# Substitutions in a nanobody directed at a bacterial phosphatase domain

The starting design was a nanobody that could not be placed with confidence on its target, a bacterial phosphotyrosine protein phosphatase I domain-containing protein. All structures and binding effects were computed rather than measured.

Target sequence: MKKILFVCTGNSCRSPMAEGLLEKMFEEKGIQNIEVFSAGINPVPGEPPARDAIEVLRREGVDISNHRGAYITYDLISQADLILVMGKTHKEKILAMGPQVKGRIFLLREFAGDWTEDENLDITDPIGQPISVYEKCLLEIKNALKKALPKIIEMVEEPDGNSNRK

Starting nanobody: QVQLVETGGGSVQAGDSLTLSCAASERIEDFQVVGWYRQVPGKEREPVAALFVFPSLGNYADSVEGRFTISRDNAKNTMYLRMSSLKPEDTAVYYCAAKEATGTGFKFGYWGQGTQVTVSS

In silico complex, binder last:
Amino acid sequence: MKKILFVCTGNSCRSPMAEGLLEKMFEEKGIQNIEVFSAGINPVPGEPPARDAIEVLRREGVDISNHRGAYITYDLISQADLILVMGKTHKEKILAMGPQVKGRIFLLREFAGDWTEDENLDITDPIGQPISVYEKCLLEIKNALKKALPKIIEMVEEPDGNSNRK
Amino acid sequence: QVQLVETGGGSVQAGDSLTLSCAASERIEDFQVVGWYRQVPGKEREPVAALFVFPSLGNYADSVEGRFTISRDNAKNTMYLRMSSLKPEDTAVYYCAAKEATGTGFKFGYWGQGTQVTVSS
């Protein structure tokens, strides 16, 4: 069982959206040997997702309304086979918590993107902005996940003895 | 500091194969991405191949896809670029590069000094 962890700040928009979208992509492809989670570096524990995040995902046929904000923990990062974060500061904080994960943590757009040099791969936090900003955020996450999906599928098909998880 | 040392360059004929090696002063598995770039005099340095250390996936420039293979040997702290079906257009100085997990993108922080590959027609 492979485990993928998404991390953002509040765990109320970006990371639950990524979680729900990827779960839907796996369901559509019949993939059953992988778990997807999300957490935040500074959530309000138990808080539901932002209203506009729920709405834009429902338009994609994805329901995240049962998600509740959760703190990132050492146990979560230790168990994850792949950690995908929304921004540079998230990566820095996770590495400070558990440096041993450095070989399996990436910005989502880094993991998904071309191997050309790019200075800013952050997915901007839409919280407090109009729904149109949530729509742009959704599109950015969705496009990154589509590009990442072949790499993620290949990782899942890898023998367990080749895991970098420690 | 991290050192990368390329070897294996040389002069070959078109159609030949050549394997470049890059020895690292640290374990390969401690980098996030390793790769190869090349530079023709008077031109910008260009990417050739890159390897995510985990989940061990290679990426290639269109001009070398199907002819070049990037790989690694963790026990020897060495990465490789196997080049087959070489063309005169592959003539360049080849650099190995590595990125630690603390950076972002493919902005490599460590570079070798380069090794010349010359392909004659």

Residues were numbered sequentially along each chain, without an antibody numbering scheme.

## P55L+L57I

The first mutant altered binder P55 and L57 in CDR2, neither of which had assignable contacts. The pair was expected to help and was carried into the parent sequence. A defined pose emerged, with L55 against target F106 and I57 against target K151. Better nonpolar packing or release of the proline's backbone constraint may have contributed.

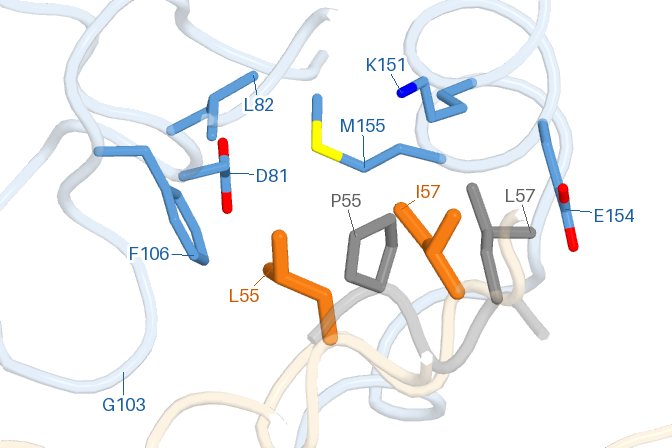
P55L+L57I near target F106 and K151, with old side chains gray, new ones orange and target residues blue. Each close-up shows one of several predicted models, with close polar atoms joined by dashes; the text counts only contacts that most of the models share.

## K99Q+F106E

In CDR3, binder K99 formed a salt bridge with target E110 while lying near the like-charged target K91, and binder F106 also touched E110. Replacing both was expected to hurt. The pose became uncertain, plausibly because a positive charge was removed and a negative one added beside the target glutamate.

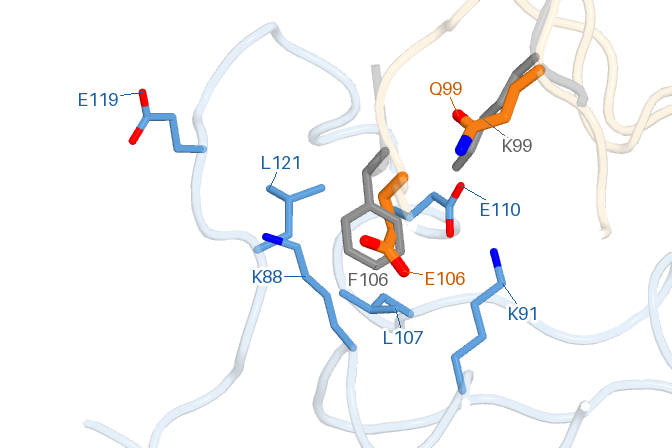
K99Q+F106E with target K91 and E110.

## A50W+I57W+K107N

Binder A50 rested on target W115, I57 touched target K151, and K107 paired with target E119. This mutant was expected to hurt binding. W57 reached target K151, E154 and M155, but W50 found no stable partner and N107 only grazed E119. The lost packing and salt bridge may have outweighed any gain.

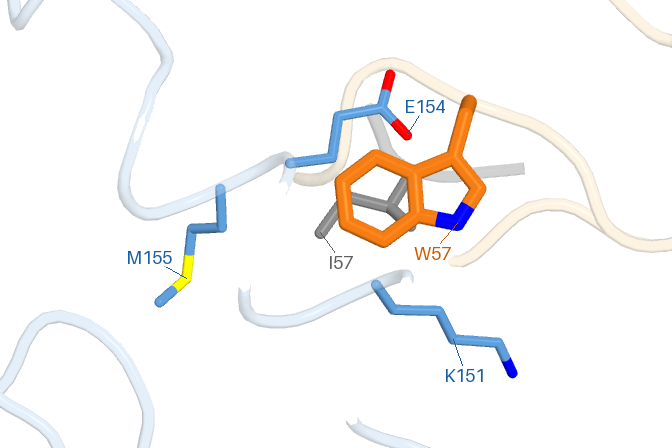
I57W beside target K151, E154 and M155.

## F106T

Threonine replaced binder F106, whose ring lay against target E110. Predicted binding was essentially unchanged, and the parent sequence was retained. T106 touched target L107, E110 and L121, while contacts gained elsewhere included a salt bridge from binder R45 to target E117. These may have compensated for the missing ring.

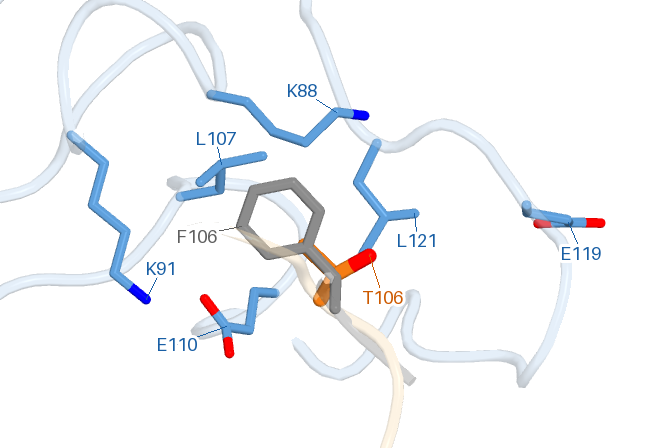
Binder F106T among target L107, E110 and L121.

## F52Y+A101Q+T104D

Binder F52 met the rings of target F106 and F111, while A101 and T104 touched target K102 and K88, respectively. Together the substitutions were expected to hurt greatly. No reliable pose remained. A hydroxyl may have suited the aromatic cluster poorly, although its effect could not be separated from the CDR3 changes.

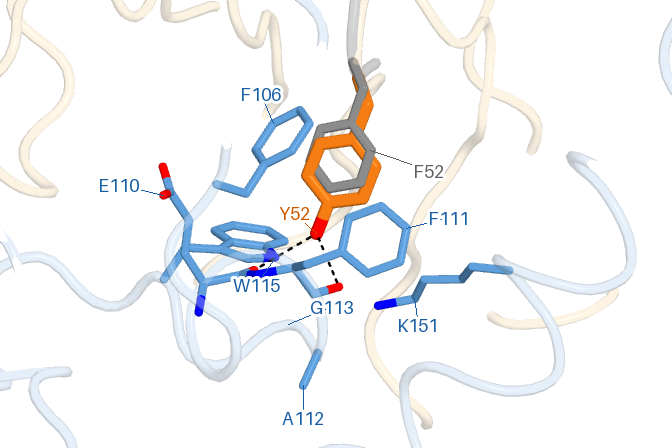
F52Y near target F106 and F111.

## Q32K+S56Y

In CDR1, binder Q32 hydrogen-bonded to target K91 and the backbone of target K102 and I105, and leaned on target F106. Binder S56 skimmed target E154 and R165. The double substitution was expected to hurt severely, and the nanobody lost its defined placement. Repulsion between the new lysine and K91 was one possible cause, and the tyrosine's bulk another.

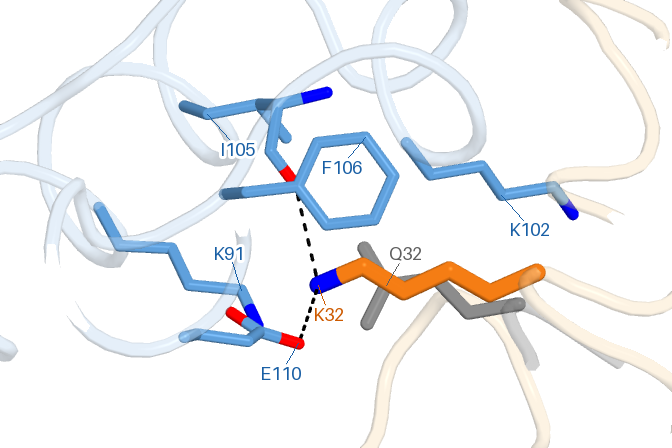
Q32K with target K91, K102, I105 and F106.

## F54V+F106S

This mutant removed two binder rings: F54, against target G103 and R104, and F106, against target E110. It was expected to be roughly neutral and was not kept. V54 still touched G103, S106 met target L121, and gains elsewhere again included the salt bridge from binder R45 to target E117. Neither ring appeared essential in this background.

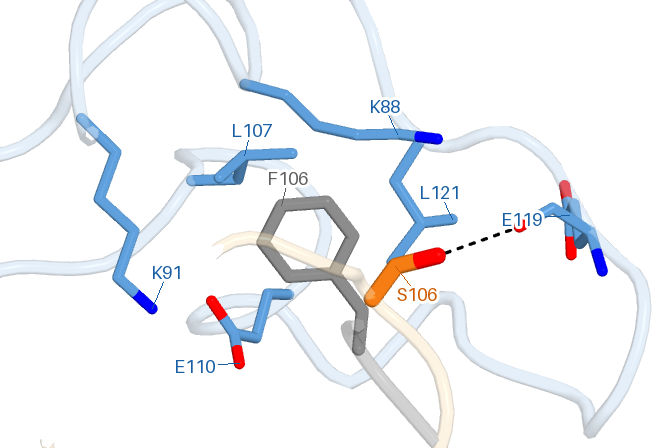
Binder F106S near target E110 and L121.

## F52M+I57W+K107Q

In the parent sequence, F52 contacted target F106 and F111, I57 contacted target K151, and K107 formed an ion pair with target E119. Changing all three was expected to hurt substantially. The binding geometry was left unresolved. Flexible methionine may have been a poor substitute for a flat ring, though the added bulk and lost charge could also have mattered.

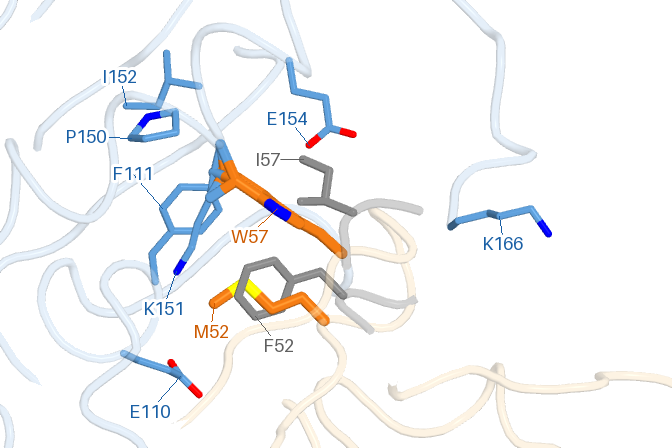
F52M+I57W with target F111, K151 and E154.

## F52A+A101M

Binder F52, on target F106 and F111, was shortened, and binder A101, on target K102, was lengthened. The combination was expected to hurt badly. No dependable pose was found, perhaps because alanine left a gap beside the target's rings or methionine crowded its surroundings.

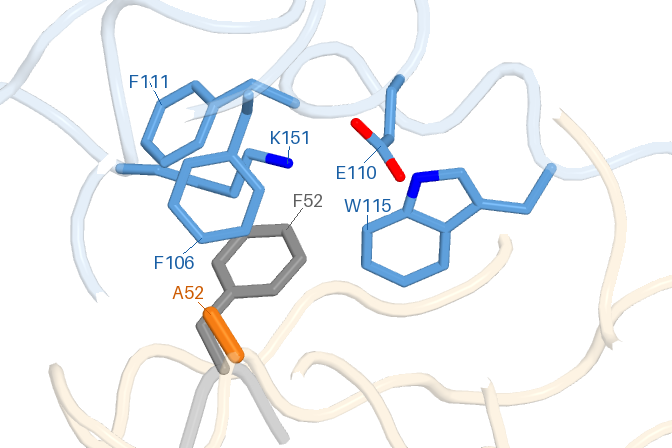
F52A beside target F106 and F111.

## K107R

Arginine replaced binder K107, which packed and formed a salt bridge with target E119. The substitution was expected to make little difference, so lysine stayed. R107 preserved both interactions, consistent with either cation serving equally well.

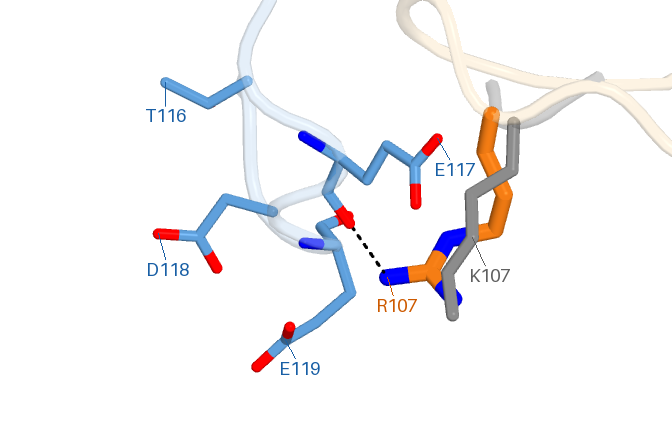
K107R near target E117 and E119.

## V33I+V34I+S56A

Binder V33 lightly touched target F106, V34 had no persistent target contact, and S56 brushed target E154 and R165. These conservative substitutions were expected to help, and all three entered the parent sequence. I33 grazed target F106 and E110, A56 grazed E154, and I34 still lacked a target partner. Such marginal contacts did not explain the improvement.

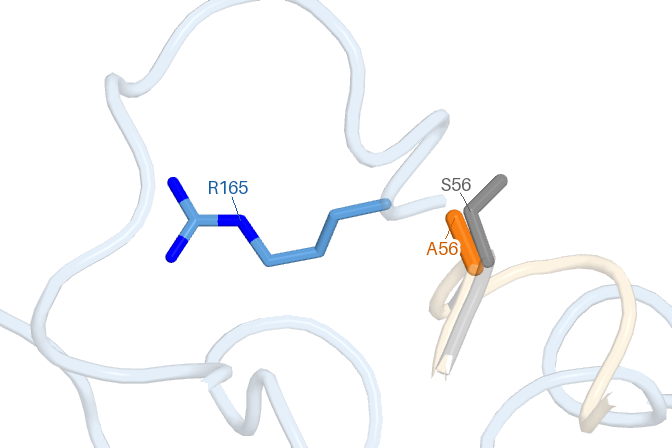
S56A with target R165.

## Q32I+F52S

Binder Q32 supplied hydrogen bonds to target K91, K102 and I105, and F52 adjoined target F106 and F111. This mutant was expected to hurt binding sharply. It could not be positioned reliably, probably because isoleucine offered no side-chain hydrogen bonds and serine little nonpolar surface.

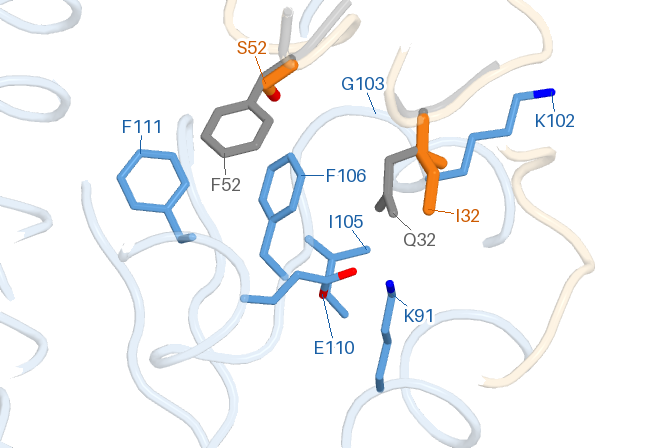
Q32I+F52S laid onto the earlier design's pose, with target K91, F106 and F111.

## F54W+L55A+G58L

Within CDR2, binder F54 now touched target G103, R104, N164 and R165, L55 lay on target F106, and G58 made no lasting contact. The three substitutions were expected to hurt greatly. The pose was no longer trustworthy. Lost leucine packing, excess bulk or reduced backbone freedom could each have been responsible.

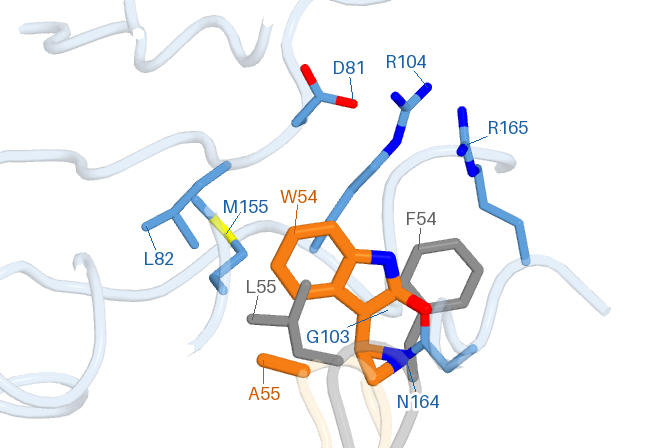
F54W+L55A near target G103, R104 and R165.

## T104I

Binder T104 rested against target K88. Isoleucine in its place was expected to help and was carried forward. I104 kept K88 and reached target L107 and L121, while binder K107 regained its salt bridge with target E119. A larger, wholly nonpolar side chain probably suited the two leucines better.

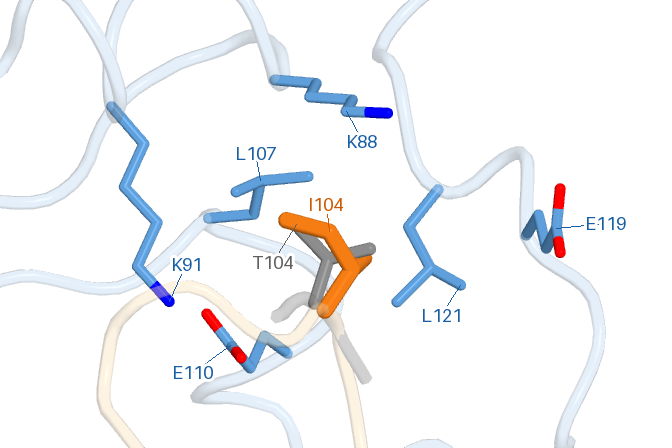
T104I among target K88, L107 and L121.

## I57A+G105V

Binder I57 lay along target K151 and E154, and G105 made a backbone hydrogen bond to target E110. Substituting both was expected to hurt severely. The pose shifted: A57 made a backbone hydrogen bond to E154, V105 only skimmed target K88, and binder L55 left target F106. Valine may have disfavored the glycine's loop conformation, while alanine offered less packing surface.

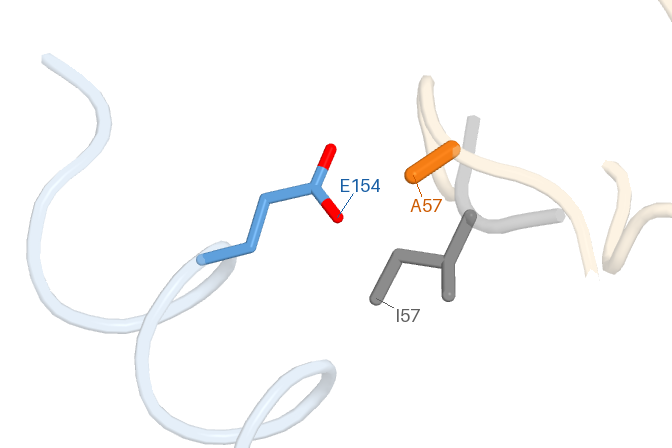
I57A near target E154, with the old binder laid onto the new pose.

## Q32E+F54G

Binder Q32 still hydrogen-bonded to target K91 and the backbone of target K102 and I105, while F54 covered target G103 and R104. The mutant was expected to help and became the parent sequence. E32 formed a salt bridge with K91, despite approaching the like-charged target E110, and G54 scarcely met G103. Binder I33 and F52 gained packing, while binder A101 and G103 lost backbone hydrogen bonds to K91. The ion pair and repacking plausibly outweighed the losses, but neither substitution was tested alone.

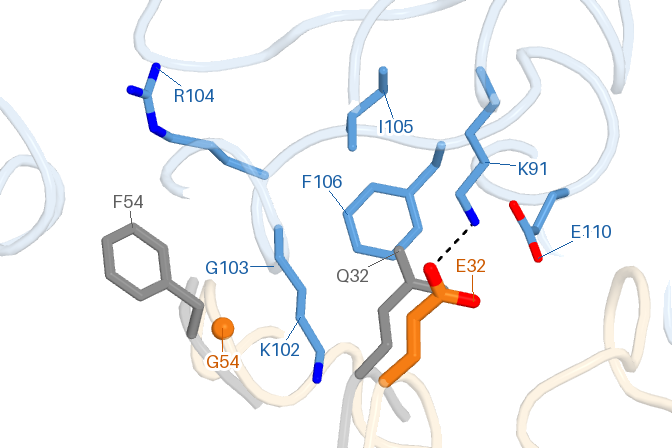
Q32E+F54G with target K91, G103 and E110.

## T102K+I104W

Binder T102 was in marginal contact with target K88, and I104 fitted against K88 and target L121. This pair was expected to hurt substantially. K102 of the binder found no steady partner, W104 touched target K88 and E119 but not L121, and binder N59 lost its packing against target G113. The indole may have been too large, or the added lysine unfavorable near K88.

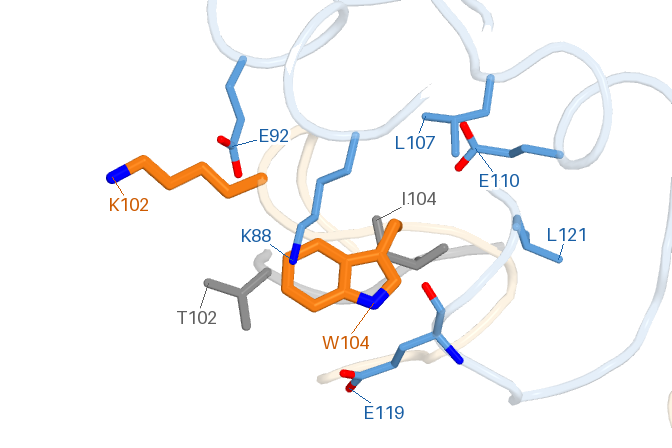
T102K+I104W near target K88, E119 and L121.

## E32M+F106S

Binder E32 paired with target K91, and binder F106 by now lay across target G113, D114 and W115. Replacing them was expected to hurt greatly. In a shifted pose, M32 touched target F106 and E110, while S106 met target L121 and hydrogen-bonded to the backbone of target E119. The earlier tolerance of F106S pointed toward the lost salt bridge, although the ring's new contacts may also have mattered.

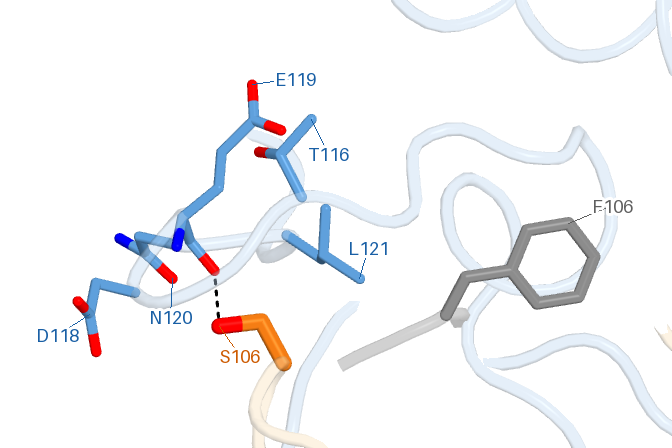
Binder F106S near target E119 and L121, with the old binder laid onto the new pose.

## The final design

The best design carried Q32E+V33I+V34I+F54G+P55L+S56A+L57I+T104I. It had a confidently modelled interface and was predicted to bind far better than the starting nanobody.

Final sequence: QVQLVETGGGSVQAGDSLTLSCAASERIEDFEIIGWYRQVPGKEREPVAALFVGLAIGNYADSVEGRFTISRDNAKNTMYLRMSSLKPEDTAVYYCAAKEATGIGFKFGYWGQGTQVTVSS

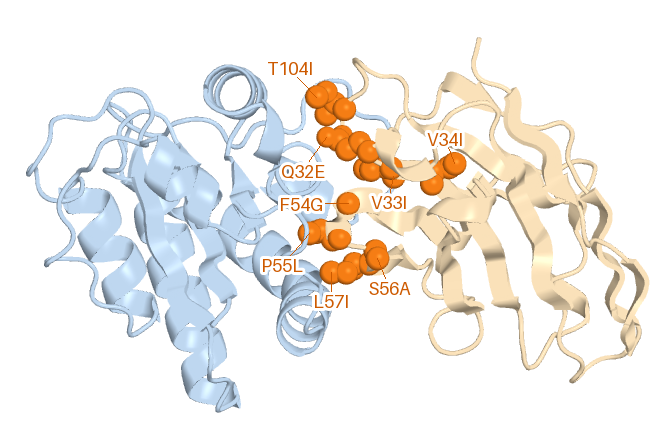
The final complex, with the target pale blue, the binder pale orange and substituted side chains as orange spheres.

## What the predictions favored

The predictions favored a nonpolar CDR2 surface: binder F52 and L55 against target F106 and F111, and I57 along target K151, E154 and M155. Every mutant lacking F52 fared far worse, although each carried other substitutions. Binder P47, A50 and F106 surrounded target W115, and isoleucine at binder position 104, against target K88 and L121, was the only gain isolated by a single substitution.

Around this packing, the favored design placed complementary charges, with binder E32 facing target K91 and binder K99 facing target E110. Binder N59 hydrogen-bonded to target G113 and K151, and the backbone of binder G105 to target E110.

The binder changes to avoid, all inferred from combined substitutions, included positive or nonpolar residues at 32, replacement of F52 or G105, alanine at 55 or 57, aspartate or tryptophan at 104, and removal of the K99 charge alongside an acid at 106.